Scientist: The target is a DUF4440 domain-containing protein from Granulicella, possibly just one domain of it: MAVIAVLGVRGTVRAEGQAGSTAHEHKRTLHPKRAEREEVEALEHQWEKAMLAGDVATMDRLLSDDYLGVTITGDLLTKNQQLDRMRDRQLMMTKLQTTESRIKLIGHIAIVTSLAQISGQMDGKAVDGSFRYTRVYQRLSNGSWRITSFEATRVQPGYRLGQHPDSETGQE

The starting design is a minibinder of 72 residues: MELVFKSFEEFDRAFRERYGNEISDLALEGAYWRFIKKNGGGKGLTKEEVLEYYYRYLREDDDEEERRRRRQ

Predicted starting complex, target first:
Amino acid sequence: MAVIAVLGVRGTVRAEGQAGSTAHEHKRTLHPKRAEREEVEALEHQWEKAMLAGDVATMDRLLSDDYLGVTITGDLLTKNQQLDRMRDRQLMMTKLQTTESRIKLIGHIAIVTSLAQISGQMDGKAVDGSFRYTRVYQRLSNGSWRITSFEATRVQPGYRLGQHPDSETGQE
Amino acid sequence: MELVFKSFEEFDRAFRERYGNEISDLALEGAYWRFIKKNGGGKGLTKEEVLEYYYRYLREDDDEEERRRRRQ
């Protein structure tokens, strides 16, 4: 199956830029929106891995010192509070599967939304379900990105507008 | 089904060898994971074809299709 062929036959080699003999300037650094989106995509992957691994050092690098997060239970956490809960295993994810991810770039801000299936534990209570969350990154003057905010909302499984909620499979 | 590149390290090394350092390491990391996630690891393509696709992709600043839709 030709999955890459869907990218269009844009595979033809276009030799743009090889005639750069007239440029006495330093090569200009390209800052296309696509490259910035890929940077944020990489950080999303790093965030997912850090949460699944309980990797406090990585999370410390990802979070802004000004970070404020709203947990899936509605609690507000500062950066240090989140890191402490991860150290103490009071904030853990054992499953995190994301879909429907979208990244919007607005100046120095990246806004990420994702649909996620999450299993884990928060403050001794099991967490399991489908959530839609928003994570906001700020690009610093040195070019690095930091997470400034997070909020998640539980999505009811199987619920549609005008429909009664069904019971979950096999319990209660 | 085998991935065309077995790791990010392999992808990064090959990309750098061919295209230099114009694109940030973080952007290459993102491109690699998008490639794995969305495109099935490049089935049916050579390493060279995958590298050329992402080099062109990451250098474009053009949201031309999106801009045309907005004007319609």

Where does it sit?

Colleague: Mainly against the target helix running through Arg34 to Gln46. The binder's second helix brings Leu26, Ala27, Glu29, Trp33 and Arg34 to it, and the third brings Tyr57 and Leu58. These structures, and every change in binding we discuss, come from computation and not from measurement.

Scientist: The first trial is L26E. What happens?

Colleague: It ranks worse than the start. The binder's Leu26 lies against the target's Glu39, Ala42 and Leu43, and with glutamate there the complex has no reliable placement. A carboxylate probably suits neither the nonpolar patch nor the acid beside it.

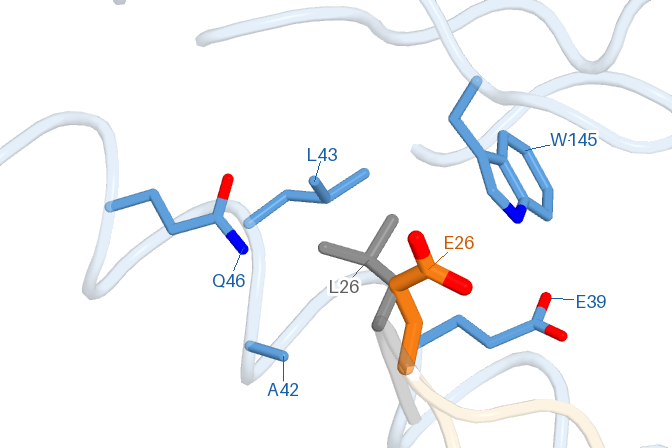
L26E near the target's Glu39, Ala42 and Leu43, with the old side chain gray, the new one orange and target residues blue. In every panel, a dashed line is a polar contact in that particular model; the discussion ignores those that don't recur across predictions.

Scientist: What about S24E/Y57F?

Colleague: Predicted affinity is far lower, and the docking becomes uncertain. The binder's loop residue Ser24 hydrogen bonds to the target's Glu39, while Tyr57 rests on the target's Arg34 and Glu38 and hydrogen bonds to the latter. Glutamate could repel Glu39, and phenylalanine lacks the bonding hydroxyl, so either substitution could be responsible.

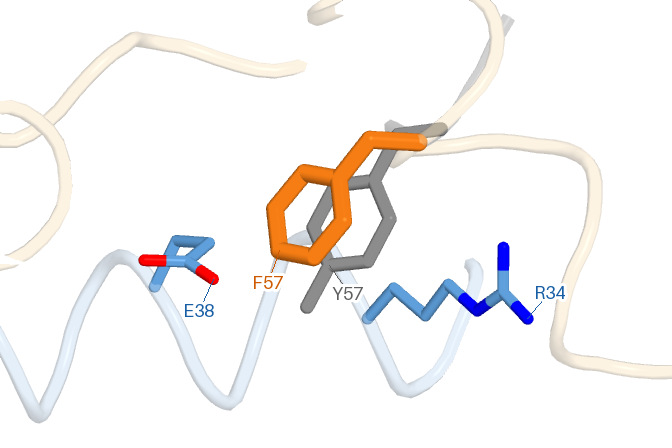
Y57F overlaid on the earlier pose, beside the target's Arg34 and Glu38.

Scientist: And S24K?

Colleague: That is a better predicted binder and becomes the incumbent. The binder adopts a different pose, trading the serine's bond to the target's Glu39 for a hydrogen bond from Lys24 to the backbone of the target's Gly143. Lysine's reach may allow this, despite the like charge of the target's Arg139 nearby, though the gain could come from the whole rearrangement.

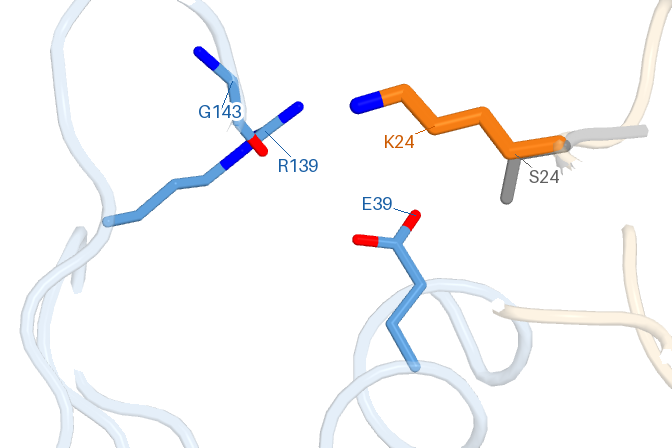
S24K with the target's Glu39, Arg139 and Gly143.

Scientist: With Lys24 in place, how does D62F do?

Colleague: It is predicted to bind much more weakly. In the incumbent, this loop aspartate nestles against the target's Pro32, Lys33, Arg34 and Arg37, with a backbone hydrogen bond to Pro32 and a salt bridge to Arg37. The variant has no dependable pose. A bulky neutral ring seems a poor substitute for a small acid in such basic surroundings.

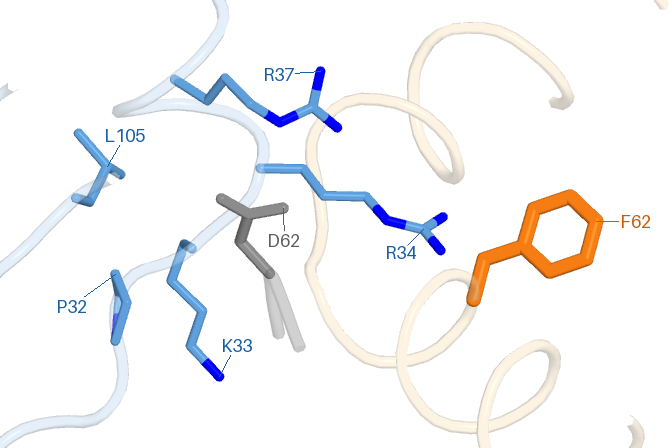
D62F overlaid on the earlier pose, among the target's Pro32, Lys33, Arg34 and Arg37.

Scientist: Next is A27K.

Colleague: It ranks far worse. Ala27, in the binder's second helix, touches the target's Ala35, and the lysine variant cannot be placed with confidence. Two alanines let helices approach closely, so I infer there is little room for a long side chain.

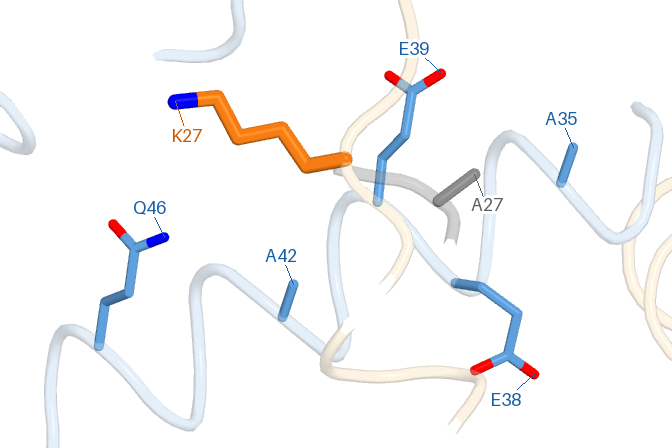
A27K overlaid on the earlier pose, near the target's Ala35, Glu38 and Glu39.

Scientist: What comes of K37R/L58V?

Colleague: A poorer predicted binder, with a shifted pose. Neither lysine nor arginine at binder position 37 keeps a steady contact. Leu58 leans on the target's Ala35 and Glu38 and makes a backbone hydrogen bond with Ala35, whereas valine only grazes the target's Arg34 and Ala35. The shorter side chain is the likelier cause, but it isn't tested alone.

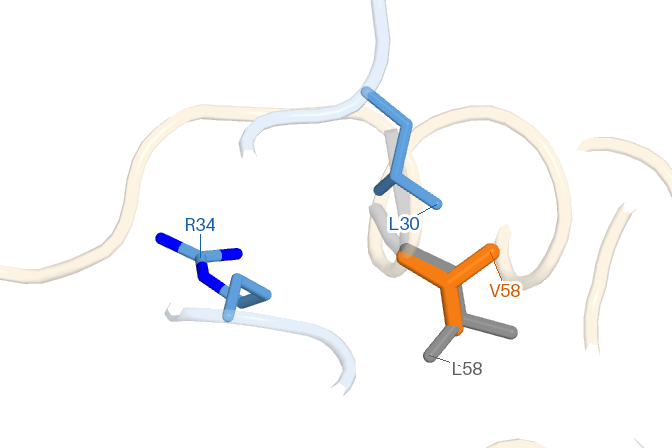
L58V near the target's Leu30 and Arg34, with the old binder overlaid on the new pose.

Scientist: How about K24E/D62E?

Colleague: Predicted affinity drops sharply, and no trustworthy pose emerges. Glutamate at binder position 24 cannot donate the lysine's hydrogen bond to the target's Gly143. At 62 it keeps the charge but adds length, which might upset the fit by the target's Pro32 and Arg37. Their effects can't be separated.

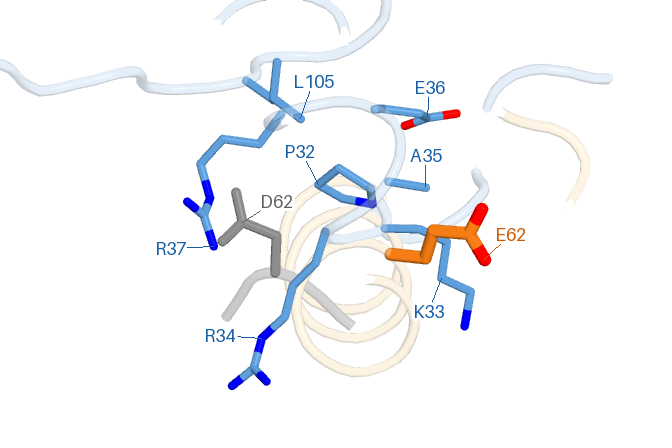
D62E overlaid on the earlier pose, near the target's Pro32, Lys33, Arg34 and Arg37.

Scientist: What does R34H do in the binder's second helix?

Colleague: It is predicted to bind more tightly, so it takes over as the incumbent. The arginine forms salt bridges with the target's Glu38 and Glu41 but also sits near the target's Arg37. Histidine merely brushes Glu38, the pose moves, and the binder's Tyr57 loses a hydrogen bond to Arg37. Relief of like-charge repulsion may help, but the contacts alone don't explain the gain.

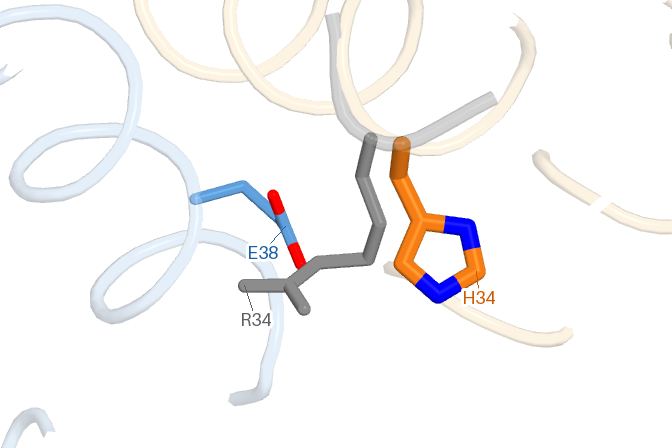
R34H beside the target's Glu38, with the old binder overlaid on the new pose.

Scientist: Then A31S?

Colleague: The result is a much poorer predicted binder. The binder's Ala31 only just touches the target's Glu38, yet serine leaves the docking unresolved. So light a contact doesn't account for that. Serine favors helices less than alanine does, and might unsettle the second helix.

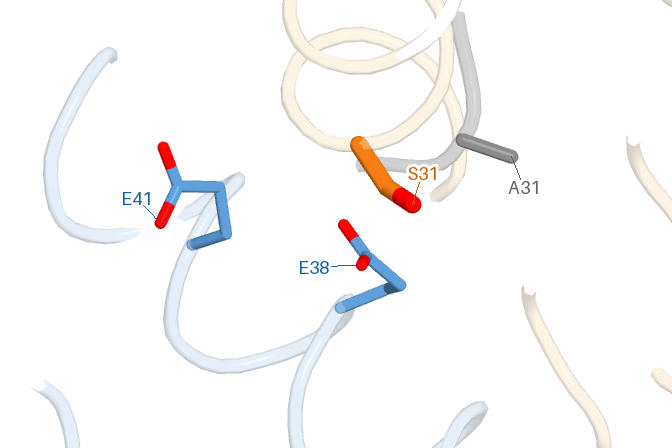
A31S overlaid on the earlier pose, near the target's Glu38 and Glu41.

Scientist: And E60D, in the loop after the third helix?

Colleague: It ranks worse. Aspartate keeps the glutamate's packing, salt bridge and backbone hydrogen bond with the target's Arg34, but the pose shifts. The binder's Leu58 and Asp62 lose their backbone bonds to the target's Ala35 and Pro32. The binder's Asp61 swaps its salt bridge with the target's Lys33 for a bond to that residue's backbone, and the binder's Asp63 now touches Lys33. The shorter acid seems to hold its partner at its neighbors' expense.

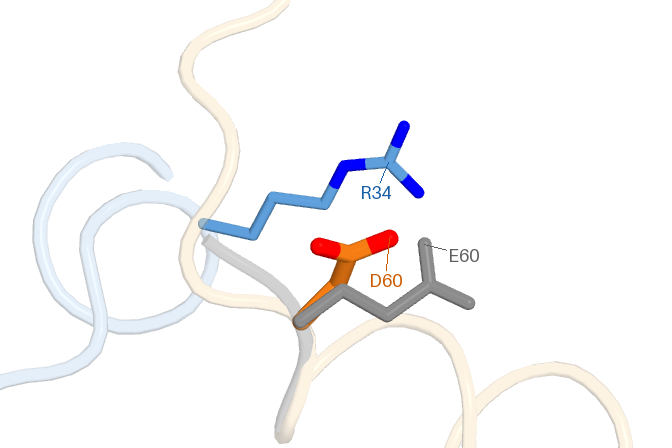
E60D beside the target's Arg34, with the old binder overlaid on the new pose.

Scientist: Where does W33Y/F35M land?

Colleague: Predicted affinity is higher, and both substitutions pass into the new incumbent. The binder's Trp33 rests against the target's His45. In a shifted pose, tyrosine keeps that contact and adds a hydrogen bond to the histidine. Binder position 35 has no lasting target contact as phenylalanine or methionine. The new bond is a plausible explanation, though methionine could contribute indirectly.

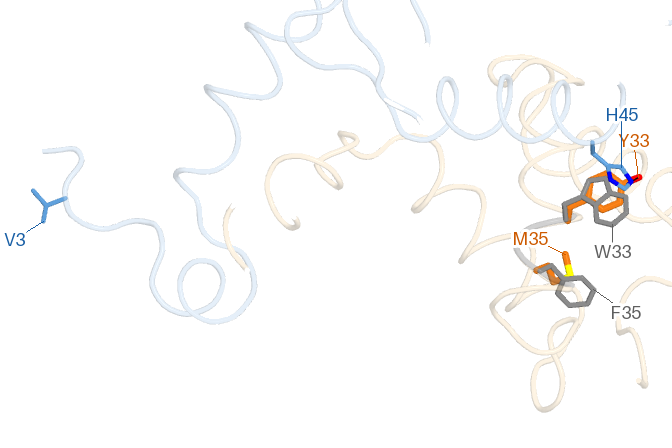
W33Y/F35M with the target's Val3 and His45.

Scientist: From there, Y33N/H34D?

Colleague: That pair ranks far worse, with no convincing placement. Asparagine gives up the ring that lies on the target's His45 and may be too short to keep the hydrogen bond. Aspartate puts a negative charge where histidine skims the target's Glu38. Either or both could matter.

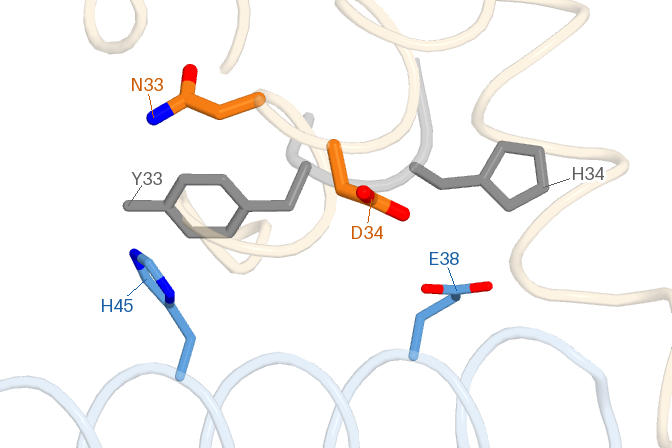
Y33N/H34D overlaid on the earlier pose, near the target's Glu38 and His45.

Scientist: What about L26Y?

Colleague: It is predicted to bind far more weakly. Tyrosine meets the same target residues as leucine, Glu39, Ala42 and Leu43, so the partners don't explain the loss. The pose does move, suggesting that the patch suits a compact aliphatic side chain better than a large ring with a polar tip.

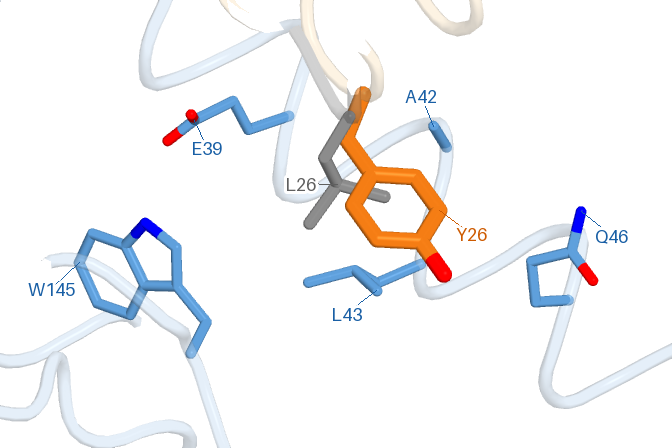
L26Y with the target's Glu39, Ala42 and Leu43.

Scientist: And K37H?

Colleague: Predicted affinity is much lower. The binder's Lys37 now makes glancing contact with the target's Glu41, and the histidine variant has no reliable pose. Losing a positive charge near that acid might matter, but the contact is too faint to explain much.

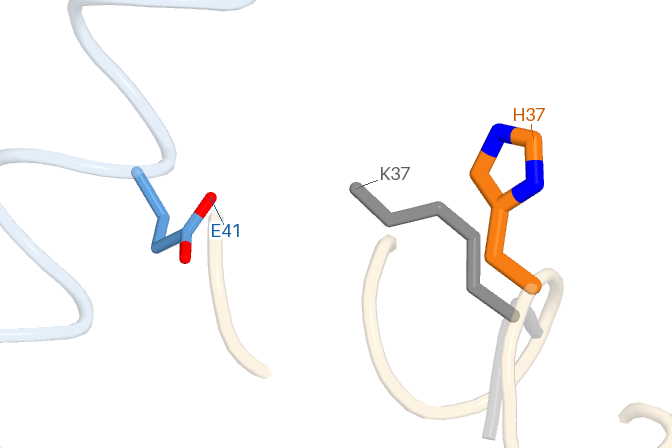
K37H overlaid on the earlier pose, beside the target's Glu41.

Scientist: How does L26R/D61V compare?

Colleague: It is a far poorer predicted binder. Arginine still lies on the target's Glu39, Ala42 and Leu43 and adds a hydrogen bond to its Gln46. Valine touches the target's His31 but forfeits Asp61's salt bridge to Lys33. As the pose shifts, the binder's Arg67 and Arg68 also move clear of like charges on the target. These apparent gains may be outweighed by a charge on the nonpolar patch, the lost bridge, or both.

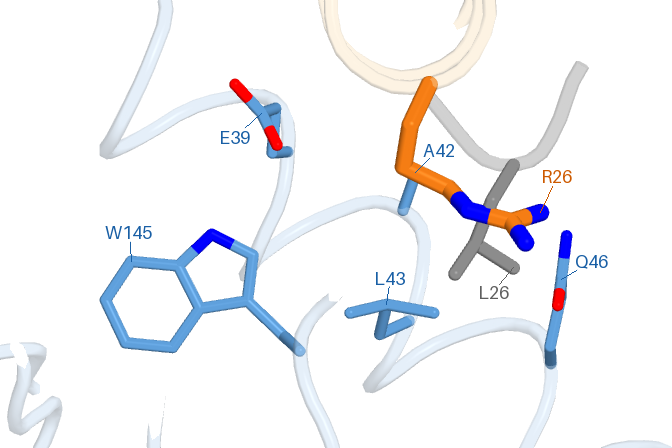
L26R with the target's Glu39, Ala42, Leu43 and Gln46.

Scientist: What happens with G30P/L58F?

Colleague: It ranks much worse, and its pose is uncertain. The binder's Gly30 sits within the second helix, lightly touching the target's Glu38 and Ala42, and proline could kink that helix. Phenylalanine may be too bulky where Leu58 fits against the target's Ala35 and Glu38. Neither can be singled out.

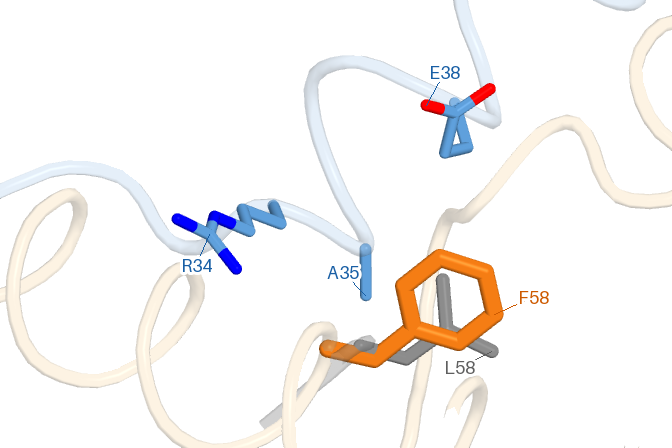
L58F overlaid on the earlier pose, near the target's Arg34, Ala35 and Glu38.

Scientist: And H34R, restoring the starting residue?

Colleague: The reversal is predicted to bind more weakly. Arginine regains a salt bridge with the target's Glu38 but again lies near the target's Arg37. The pose shifts, restoring the bond from the binder's Tyr57 to Arg37 while Tyr33 loses its bond to the target's His45. Histidine is thus favored in both backgrounds, perhaps because it avoids the repulsion and permits a better overall pose.

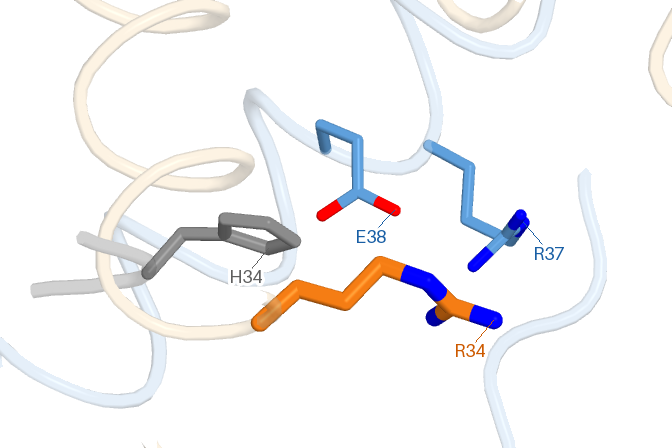
H34R with the target's Arg37 and Glu38.

Scientist: Which design comes out best overall?

Colleague: The one carrying S24K/W33Y/R34H/F35M, which ranks far better than the start and has a confidently predicted interface: MELVFKSFEEFDRAFRERYGNEIKDLALEGAYYHMIKKNGGGKGLTKEEVLEYYYRYLREDDDEEERRRRRQ

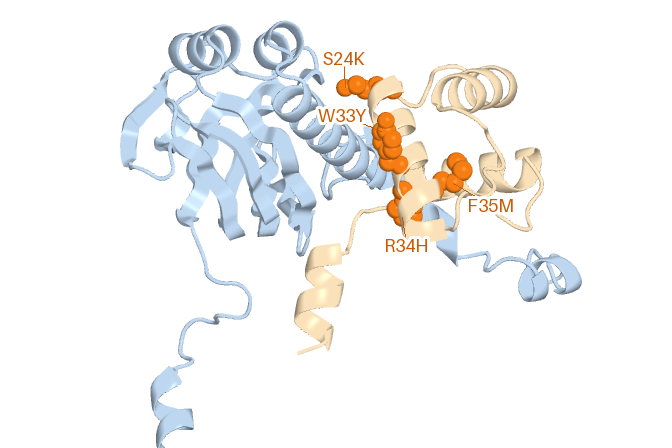
The final complex, with the target pale blue, the binder pale orange and side chains that differ from the start as orange spheres.

Scientist: So what does this target want from a binder?

Colleague: Along the target helix, the predictions favor a close fit: Leu26 on the patch formed by the target's Glu39, Ala42 and Leu43, a small Ala27 opposite its Ala35, and Leu58 against its Ala35 and Glu38. Hydrogen bonds surround this packing, from the binder's Lys24 to Gly143, Glu29 to Gln46, Tyr33 to His45 and Tyr57 to Glu38.

The target's basic stretch appears to want acids. The binder's Glu60 pairs with Arg34, Asp61 with Lys33, and Asp62 and Glu64 with Arg37, while Glu65 reaches the target's Arg102 on a strand. Length counts too, since glutamate beats aspartate at 60.

Elsewhere on the binder, the predictions favor histidine over arginine at 34, and keeping Ala31 and Lys37 despite their faint contacts. They argue against charge or a large ring at 26, a long side chain at 27 and a bulky neutral one at 62. Acids at 24 or 34, proline at 30 and resizing Leu58 also look unpromising, though those appear only in paired substitutions. An extra salt bridge or hydrogen bond is best judged by what happens to the rest of the interface.